User: My target is a DUF411 domain-containing protein from Burkholderiales: MLRVGRAMAAGGVAWGLGAWPGWVGAQQRPQVEIWKGPSCECCHDWMAHLRRHGLDIGPVHDEGNTEARQRLGIPLRLGSCHTGWVMGYALEGHVPAEDVWRLLRERPDAAGLAVPGMPVGSPGMDGAAYQGRRDPFAVLLVDRQGRTRVWRQVG

The starting nanobody, numbered sequentially, is: QVQLVESGGGSVQAGGSLRLSCAASGSSFSRYVVGWYRQAPGKQRELVAAISDSDNTLYADFVKGRFTISRDNAKNTVYLQMNSLKPEDTAVYYCKAQRAHFSSDPEPYDYWGQGTQVTVSS

Backbone model:
């Protein structure tokens, strides 16, 4: 049992401990850049979901996501209320964090992932107001020509 | 047309260190997400670490803080510093450059290096 007095650490001694274990060797936290409308509640809930699952939020742009969606290679027909960008991939809509991690690990030749619309039960669409309701939805892999295939079926 | 050349591989005792380099020609690395992958005999190629065009980094869980990826755009080179090496790190290590932004250009989005062997003896 270490009996080193914690009061002496409050003395402001110039000897800093080296890097804390949490600063070196910590699980990596890729940053997701976000485009959303200025009053998007479900977007904020989705961002909180990402943070709980080891992803950080980078810059957040409140000017809407229509231009970013198009520029980042996601067809309009797959659109949702927000668009993200992480490590070379677009994320359209309420993509579950587990699918983002799989995407980042597998790094397919694609534009990114989409969950079109706002399916009830998807991350950020699953608060108490939905009373546990969970509609099935697909997470889609979007290729560089805008074509899709099912990445994962949820529900 | 982008070409990637890995270097810095070799043989080392367990606990040792190696620094891998991936140098690019034909285009600037500043426009790419660059990753290090490894493939041991009989296994699938797996991501080790990646660095984005904005220096955001990602490491595989098995790295456990032992490796550091970094980018020097002035030298058009990405590095993988590998410390505390273990025999299970033995593999061919590949550099991959993936275009960081969507483009309608017909050029490939991905470029791979030829690989460099890393061998860690117990």
């Amino acid at each position: 049992m270490l009996r080193v007095g914690r009061a002496m650490a409050a003395g402001g001694v110039a000897w800093g401990l080296g890097a804390w274990p949490g600063w070196v060797g910590a699980q990596q936290r890729p940053q997701v850049e976000i485009w959303k409308g200025p009053s998007c509640e479900c977007c904020h809930d989705w961002m909180a979901h990402l943070r709980r699952h080891g992803l950080d939020i980078g810059p957040v742009h409140d000017e809407g996501n229509t231009e970013a969606r198009q520029r980042l290679g996601i067809p309009l027909r797959l659109g949702s209320c927000h668009t993200g960008w992480v490590m070379g991939y677009a994320l359209e809509g309420h993509v579950p964090a587990e699918d983002v991690w799989r995407l980042l690990r597998e790094r397919p030749d694609a534009a990114g992932l989409a969950v079109p619309g706002m399916p009830v039960g998807s991350p950020g669409m699953d608060g108490a107001a939905y009373q546990g309701r969970r509609d099935p939805f697909a997470v889609l892999l979007v290729d560089r020509q805008g074509r899709t295939r099912v990445w994962r079926q949820v529900g | 047309q982008v070409q990637l050349v890995e270097s810095g591989g070799g043989s080392v005792q367990a606990g040792g260190s190696l620094r891998l380099s991936c140098a690019a020609s034909g285009s600037s690395f500043s426009r790419y997400v660059v990753g290090w992958y490894r493939q041991a005999p009989g296994k699938q190629r797996e991501l080790v670490a990646a660095i984005s065009d904005s220096d955001n980094t990602l490491y595989a869980d098995f790295v456990k803080g032992r490796f550091t990826i970094s980018r020097d755009n002035a030298k058009n080179t990405v590095y993988l510093q590998m410390n505390s090496l273990k025999p299970e790190d033995t593999a061919v290590y590949y550099c991959k450059a993936q275009r960081a932004h969507f483009s309608s250009d017909p050029e490939p989005y991905d470029y791979w290096g030829q690989g460099t062997q890393v061998t860690v003896s117990s």

Model: All structures and binding outcomes here are computed predictions rather than measurements.

User: I'm tempted to drop L58R/Y109S from the panel. The binder's Leu58 (CDR2) rests against target Trp101 and Leu104, and its Tyr109 (CDR3) against Arg144. Would I miss a better binder?

Model: No, predicted binding falls sharply, with no reliable pose. A charge probably suits that hydrophobic patch poorly, though either mutation could be responsible.

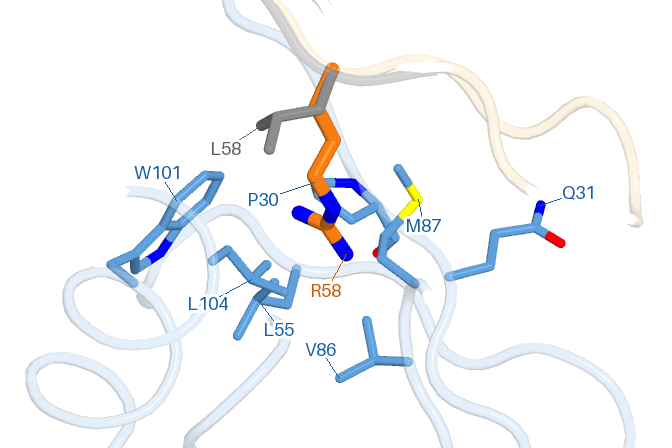
L58R overlaid on the parent's pose near Trp101 and Leu104, with the old side chain gray, the new orange and target residues blue. Each close-up shows one of several predicted models, with close polar atoms joined by dashes; the text follows the consensus of the predictions, so the two can differ.

User: Is the binder improved by Q98M? Gln98 in CDR3 hydrogen-bonds to target Arg107.

Model: It appears not; predicted binding is far worse and the placement uncertain. Methionine probably cannot replace the amide's hydrogen bond.

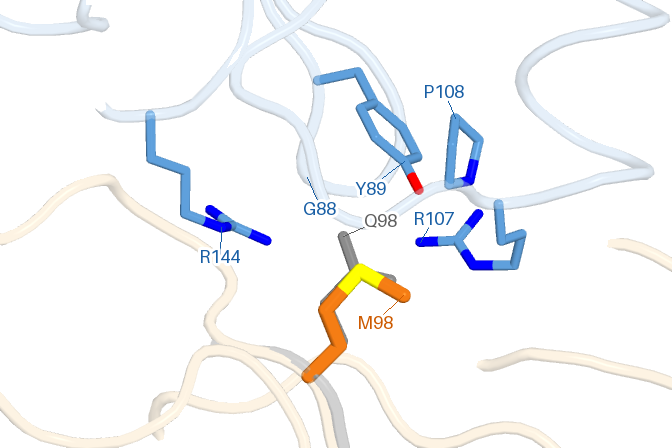
Q98M overlaid on the parent's pose near Tyr89 and Arg107.

User: Is V33F/N56T predicted to bind more strongly? Val33 (CDR1) and Asn56 (CDR2) both touch target Met87. Asn56 also contacts Pro30 and Gln31, bonding to the latter's backbone.

Model: No, it appears much weaker and finds no convincing pose. Phenylalanine may crowd Met87, or threonine may miss the backbone bond.

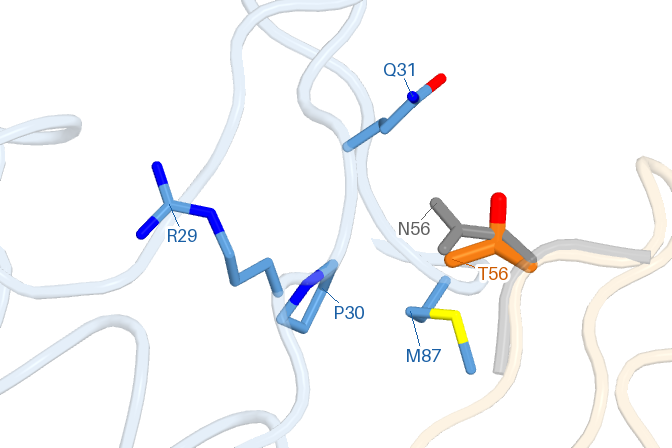
N56T overlaid on the parent's pose near Pro30, Gln31 and Met87.

User: Suppose N56Q were introduced at that same Gln31 contact. What would happen?

Model: Binding would likely improve, making this the parent. Gln56 keeps the backbone bond and packing at Gln31 but leaves Pro30 and Met87. The binder shifts, and its Thr57 loses a bond to target Gln28. The longer amide may permit a better overall fit.

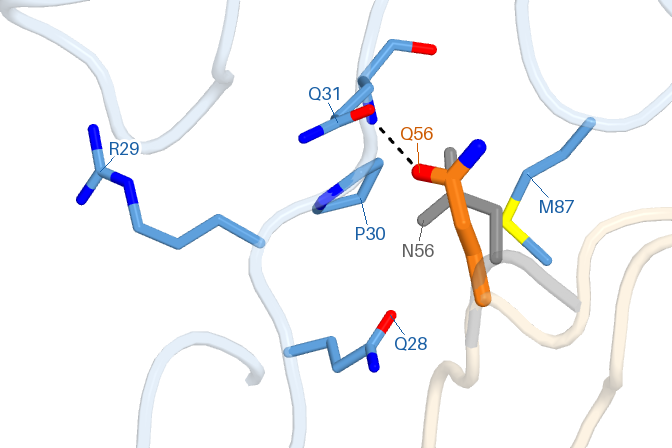
N56Q beside Pro30, Gln31 and Met87.

User: Would skipping H101V/Y109T cost me a better binder? In CDR3, His101 grazes target Trp85 and Tyr109 lies against Arg144.

Model: Yes, keep it; predicted binding improves, and it becomes the parent. Val101 still only grazes Trp85, while Thr109 touches Arg144 and hydrogen-bonds to both it and target Asp109. Those bonds plausibly help, though neither mutation is tested alone.

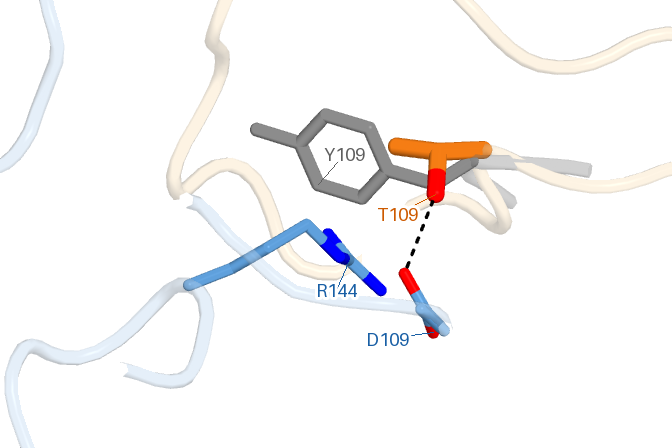
Y109T beside Asp109 and Arg144, with the old binder overlaid on the new pose.

User: Does Q98R improve it? Gln98 now bonds to target Tyr89, Arg107 and the Pro108 backbone.

Model: It appears not; predicted binding drops steeply. Arg98 touches Tyr89 and bonds to the target's Gly88 and Ala110 backbones, but sits near the positive Arg107. The pose moves, and binder Val33 and Lys96 lose Arg107. Repulsion and the lost amide bonds probably both matter.

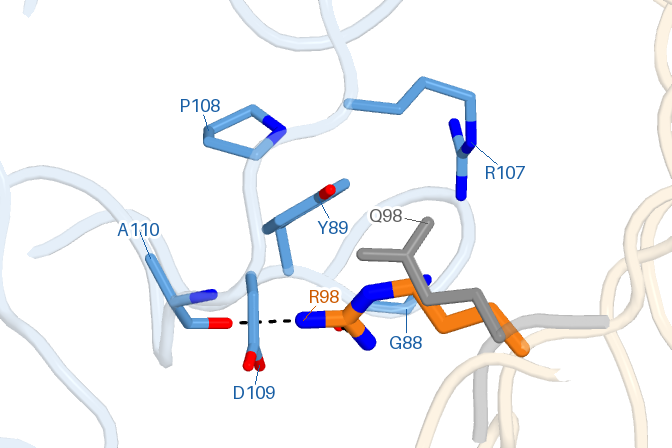
Q98R among Gly88, Tyr89, Arg107 and Ala110.

User: Is Q98R/T109Y predicted to bind more strongly? It replaces both that glutamine and the threonine bonded to target Asp109 and Arg144.

Model: No, it appears far weaker. Tyr109 touches Arg144 without either bond, and in the shifted pose both binder Arg98 and Lys96 lie near target Arg107. Q98R alone is enough for a large predicted loss, so tyrosine's share is unclear.

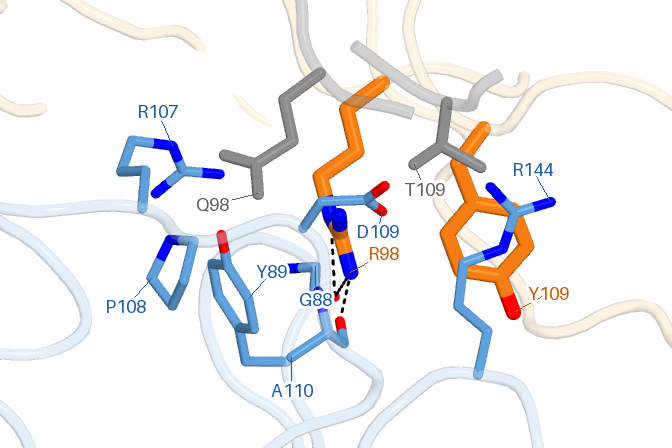
Q98R/T109Y near Arg107, Asp109 and Arg144.

User: Suppose I introduce Y59P/E107F. Tyr59 (CDR2) pairs backbones with target Arg3, and Glu107 (CDR3) brushes Arg144.

Model: Binding would probably weaken greatly. Pro59 only skims target Gln27 and Gln28, and Phe107 has no lasting contact. The binder shifts, gaining a salt bridge from its Asp110 to Arg144 but loosening at target Met87, Arg107 and Pro108. Proline's missing backbone NH may contribute.

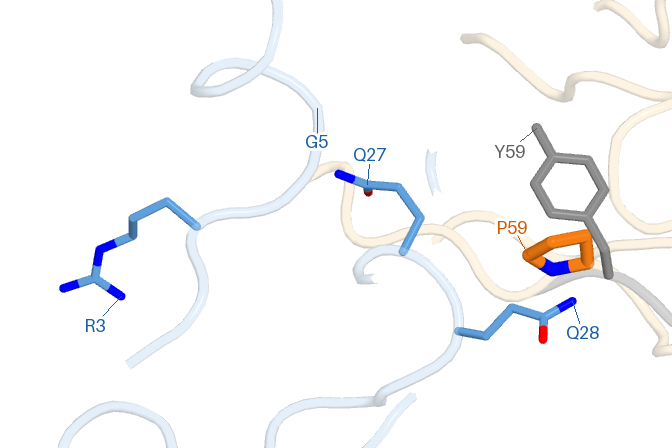
Y59P near Arg3, Gln27 and Gln28.

User: Would I lose a better binder by dropping Q56V/F102L? Gln56 bonds to the target's Gln31 backbone, and Phe102 (CDR3) nestles against Leu72, Gly73, Ala111 and Arg144.

Model: No, predicted binding declines drastically, leaving no dependable pose. Valine lacks the amide and leucine the broad ring, so either could explain it.

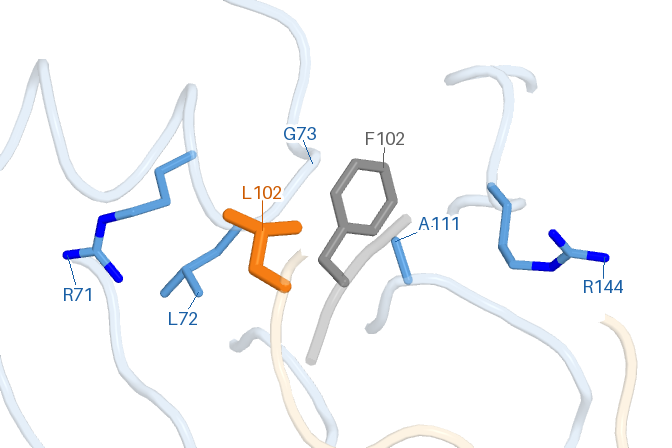
F102L overlaid on the parent's pose near Leu72, Gly73, Ala111 and Arg144.

User: Is the binder improved by Y59W/Q98H? These positions hold the target's Arg3 backbone and its Tyr89, Arg107 and Pro108, respectively.

Model: It appears not; predicted binding barely changes, so the parent stays. Trp59 contacts target Gln28, while His98 touches Tyr89 and bonds to the Gly88 backbone. The shifted binder also gains bonds to target Arg71, Asp109 and Arg144, perhaps offsetting those lost.

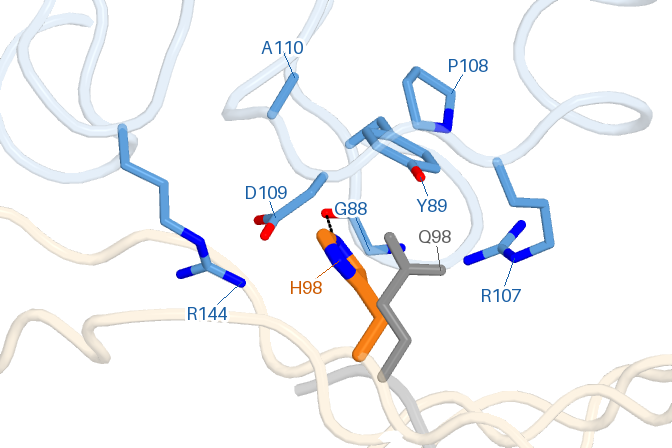
Q98H beside Gly88, Tyr89 and Arg107.

User: Is F102H, changing only the ring between target Leu72, Gly73, Ala111 and Arg144, predicted to bind more strongly?

Model: No, it appears weaker. His102 keeps Leu72 and meets Trp85 but leaves the other three, and binder Thr109 loses its bond to target Asp109 as the pose moves. A smaller, polar ring probably fills this site less well.

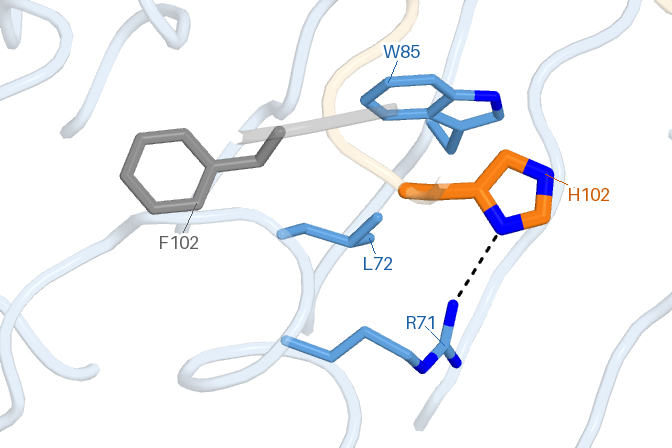
F102H near Leu72 and Trp85, with the old binder overlaid on the new pose.

User: What would T57F/Y59F do? These CDR2 residues bond to the backbones of target Gly5 and Arg3.

Model: It would probably weaken binding. Phe57 lies against target Gln28, Phe59 makes no consistent contact, and both links to the target's N-terminus vanish. Losing threonine's hydroxyl may be part of the cause.

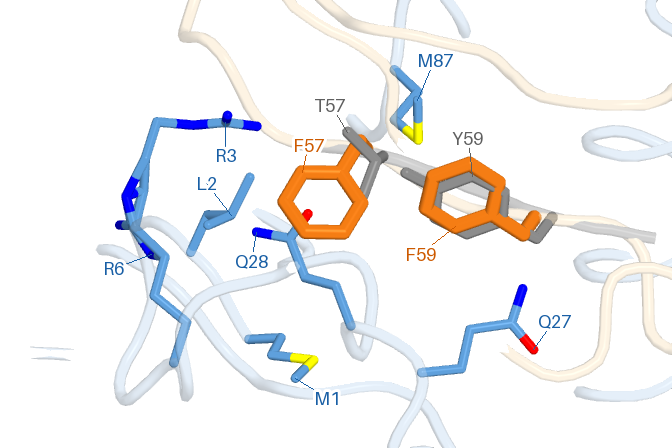
T57F/Y59F near Arg3, Gln27 and Gln28.

User: I'm tempted to omit F102Y/T109Y, which alters the ring reaching target Ala111 and the threonine bonded to Asp109 and Arg144. Would I miss a better binder?

Model: No, predicted binding declines. The pose shifts, and Tyr102 contacts target Arg71, Leu72 and Gly73, leaving Ala111 and Arg144. Tyr109 again touches Arg144 without hydrogen bonds. Either change could account for the decline.

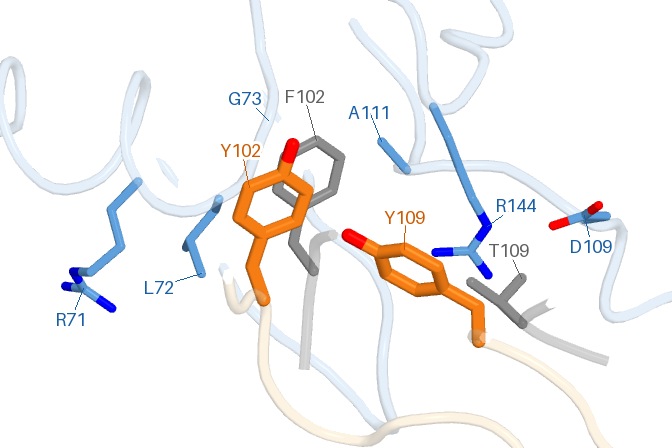
F102Y/T109Y near Arg71, Leu72, Asp109 and Arg144.

User: Does T57E/D110Y help? Thr57 bonds to target Gly5, and Asp110 (CDR3) sits near the similarly charged target Asp109.

Model: It appears not; predicted binding worsens. Glu57 keeps the backbone pairing with Gly5 and touches Arg6, but loses threonine's side-chain bond. Tyr110 rests against Asp109. Any relief from repulsion seems insufficient to offset the pair's costs.

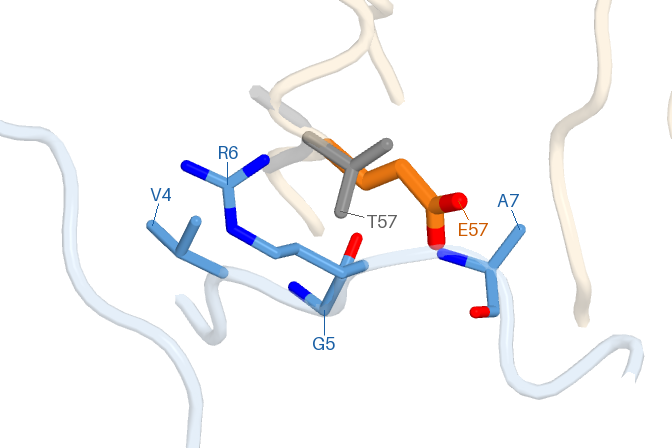
T57E beside Gly5 and Arg6.

User: Is F29I/S54N predicted to bind more strongly? Neither Phe29 (CDR1) nor Ser54 (CDR2) touches the target consistently.

Model: Yes, it appears stronger and becomes the parent. The pose shifts, but neither new residue makes a stable contact, so their contacts don't explain the gain.

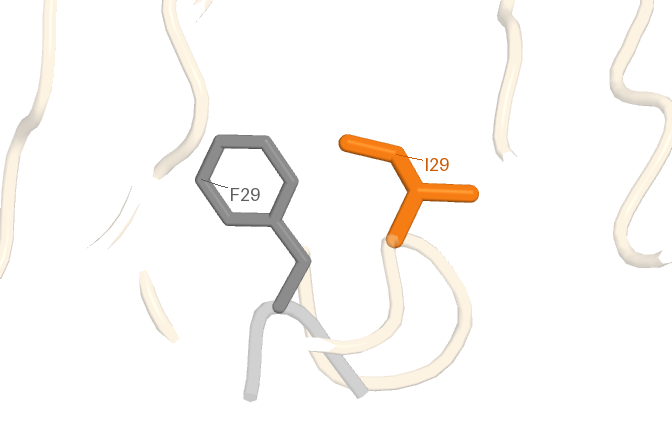
F29I, with no target residue close enough to draw.

User: Suppose Q98R were introduced into this parent, where Gln98 still bonds to target Tyr89, Arg107 and Pro108.

Model: Binding would probably weaken severely. Arg98 touches Tyr89 and bonds to the Ala110 backbone, but again trades glutamine's bonds for a likely repulsion from Arg107.

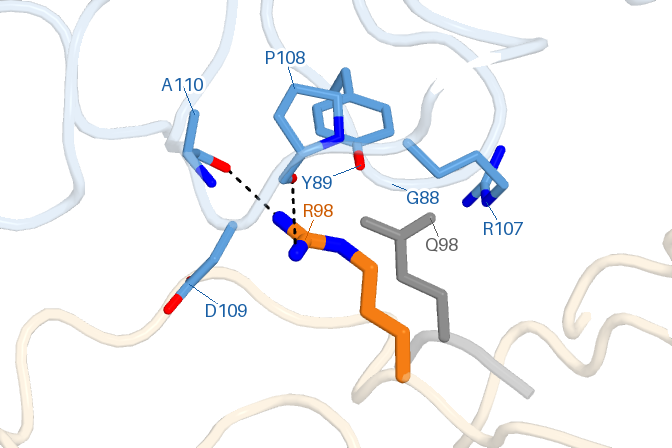
Q98R near Tyr89, Arg107 and Ala110.

User: Which design is best overall, and what does this target want?

Model: F29I/S54N/N56Q/H101V/Y109T is predicted to bind far better than the start, with a confidently modelled interface: QVQLVESGGGSVQAGGSLRLSCAASGSSISRYVVGWYRQAPGKQRELVAAISDNDQTLYADFVKGRFTISRDNAKNTVYLQMNSLKPEDTAVYYCKAQRAVFSSDPEPTDYWGQGTQVTVSS

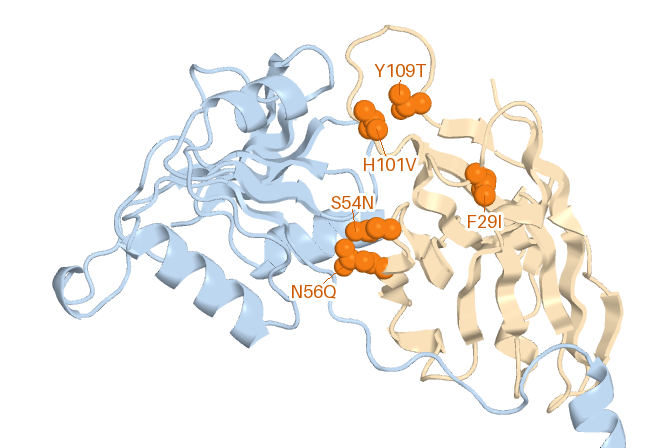
The final complex, with the target pale blue, the binder pale orange and mutated side chains as orange spheres.

In CDR3, the predictions favor a neutral amide, Gln98, bonding to target Tyr89, Arg107 and Pro108. They also favor the nonpolar ring of Phe102 against Leu72, Gly73, Ala111 and Arg144, and probably the small hydroxyl side chain of Thr109 beside target Asp109. The loop's backbone adds bonds to target Arg144 and Gln145.

In CDR2, they favor Gln56 reaching the target's Gln31 backbone. With less certainty, since the evidence comes from paired mutations, they favor polar Thr57 near Gln28 and hydrophobic Leu58 against Met87 and Leu104.

They argue against arginine or methionine at binder position 98 and histidine at 102. Proline at 59 and short, branched residues at 56 are also suspect, though each appears only alongside another mutation.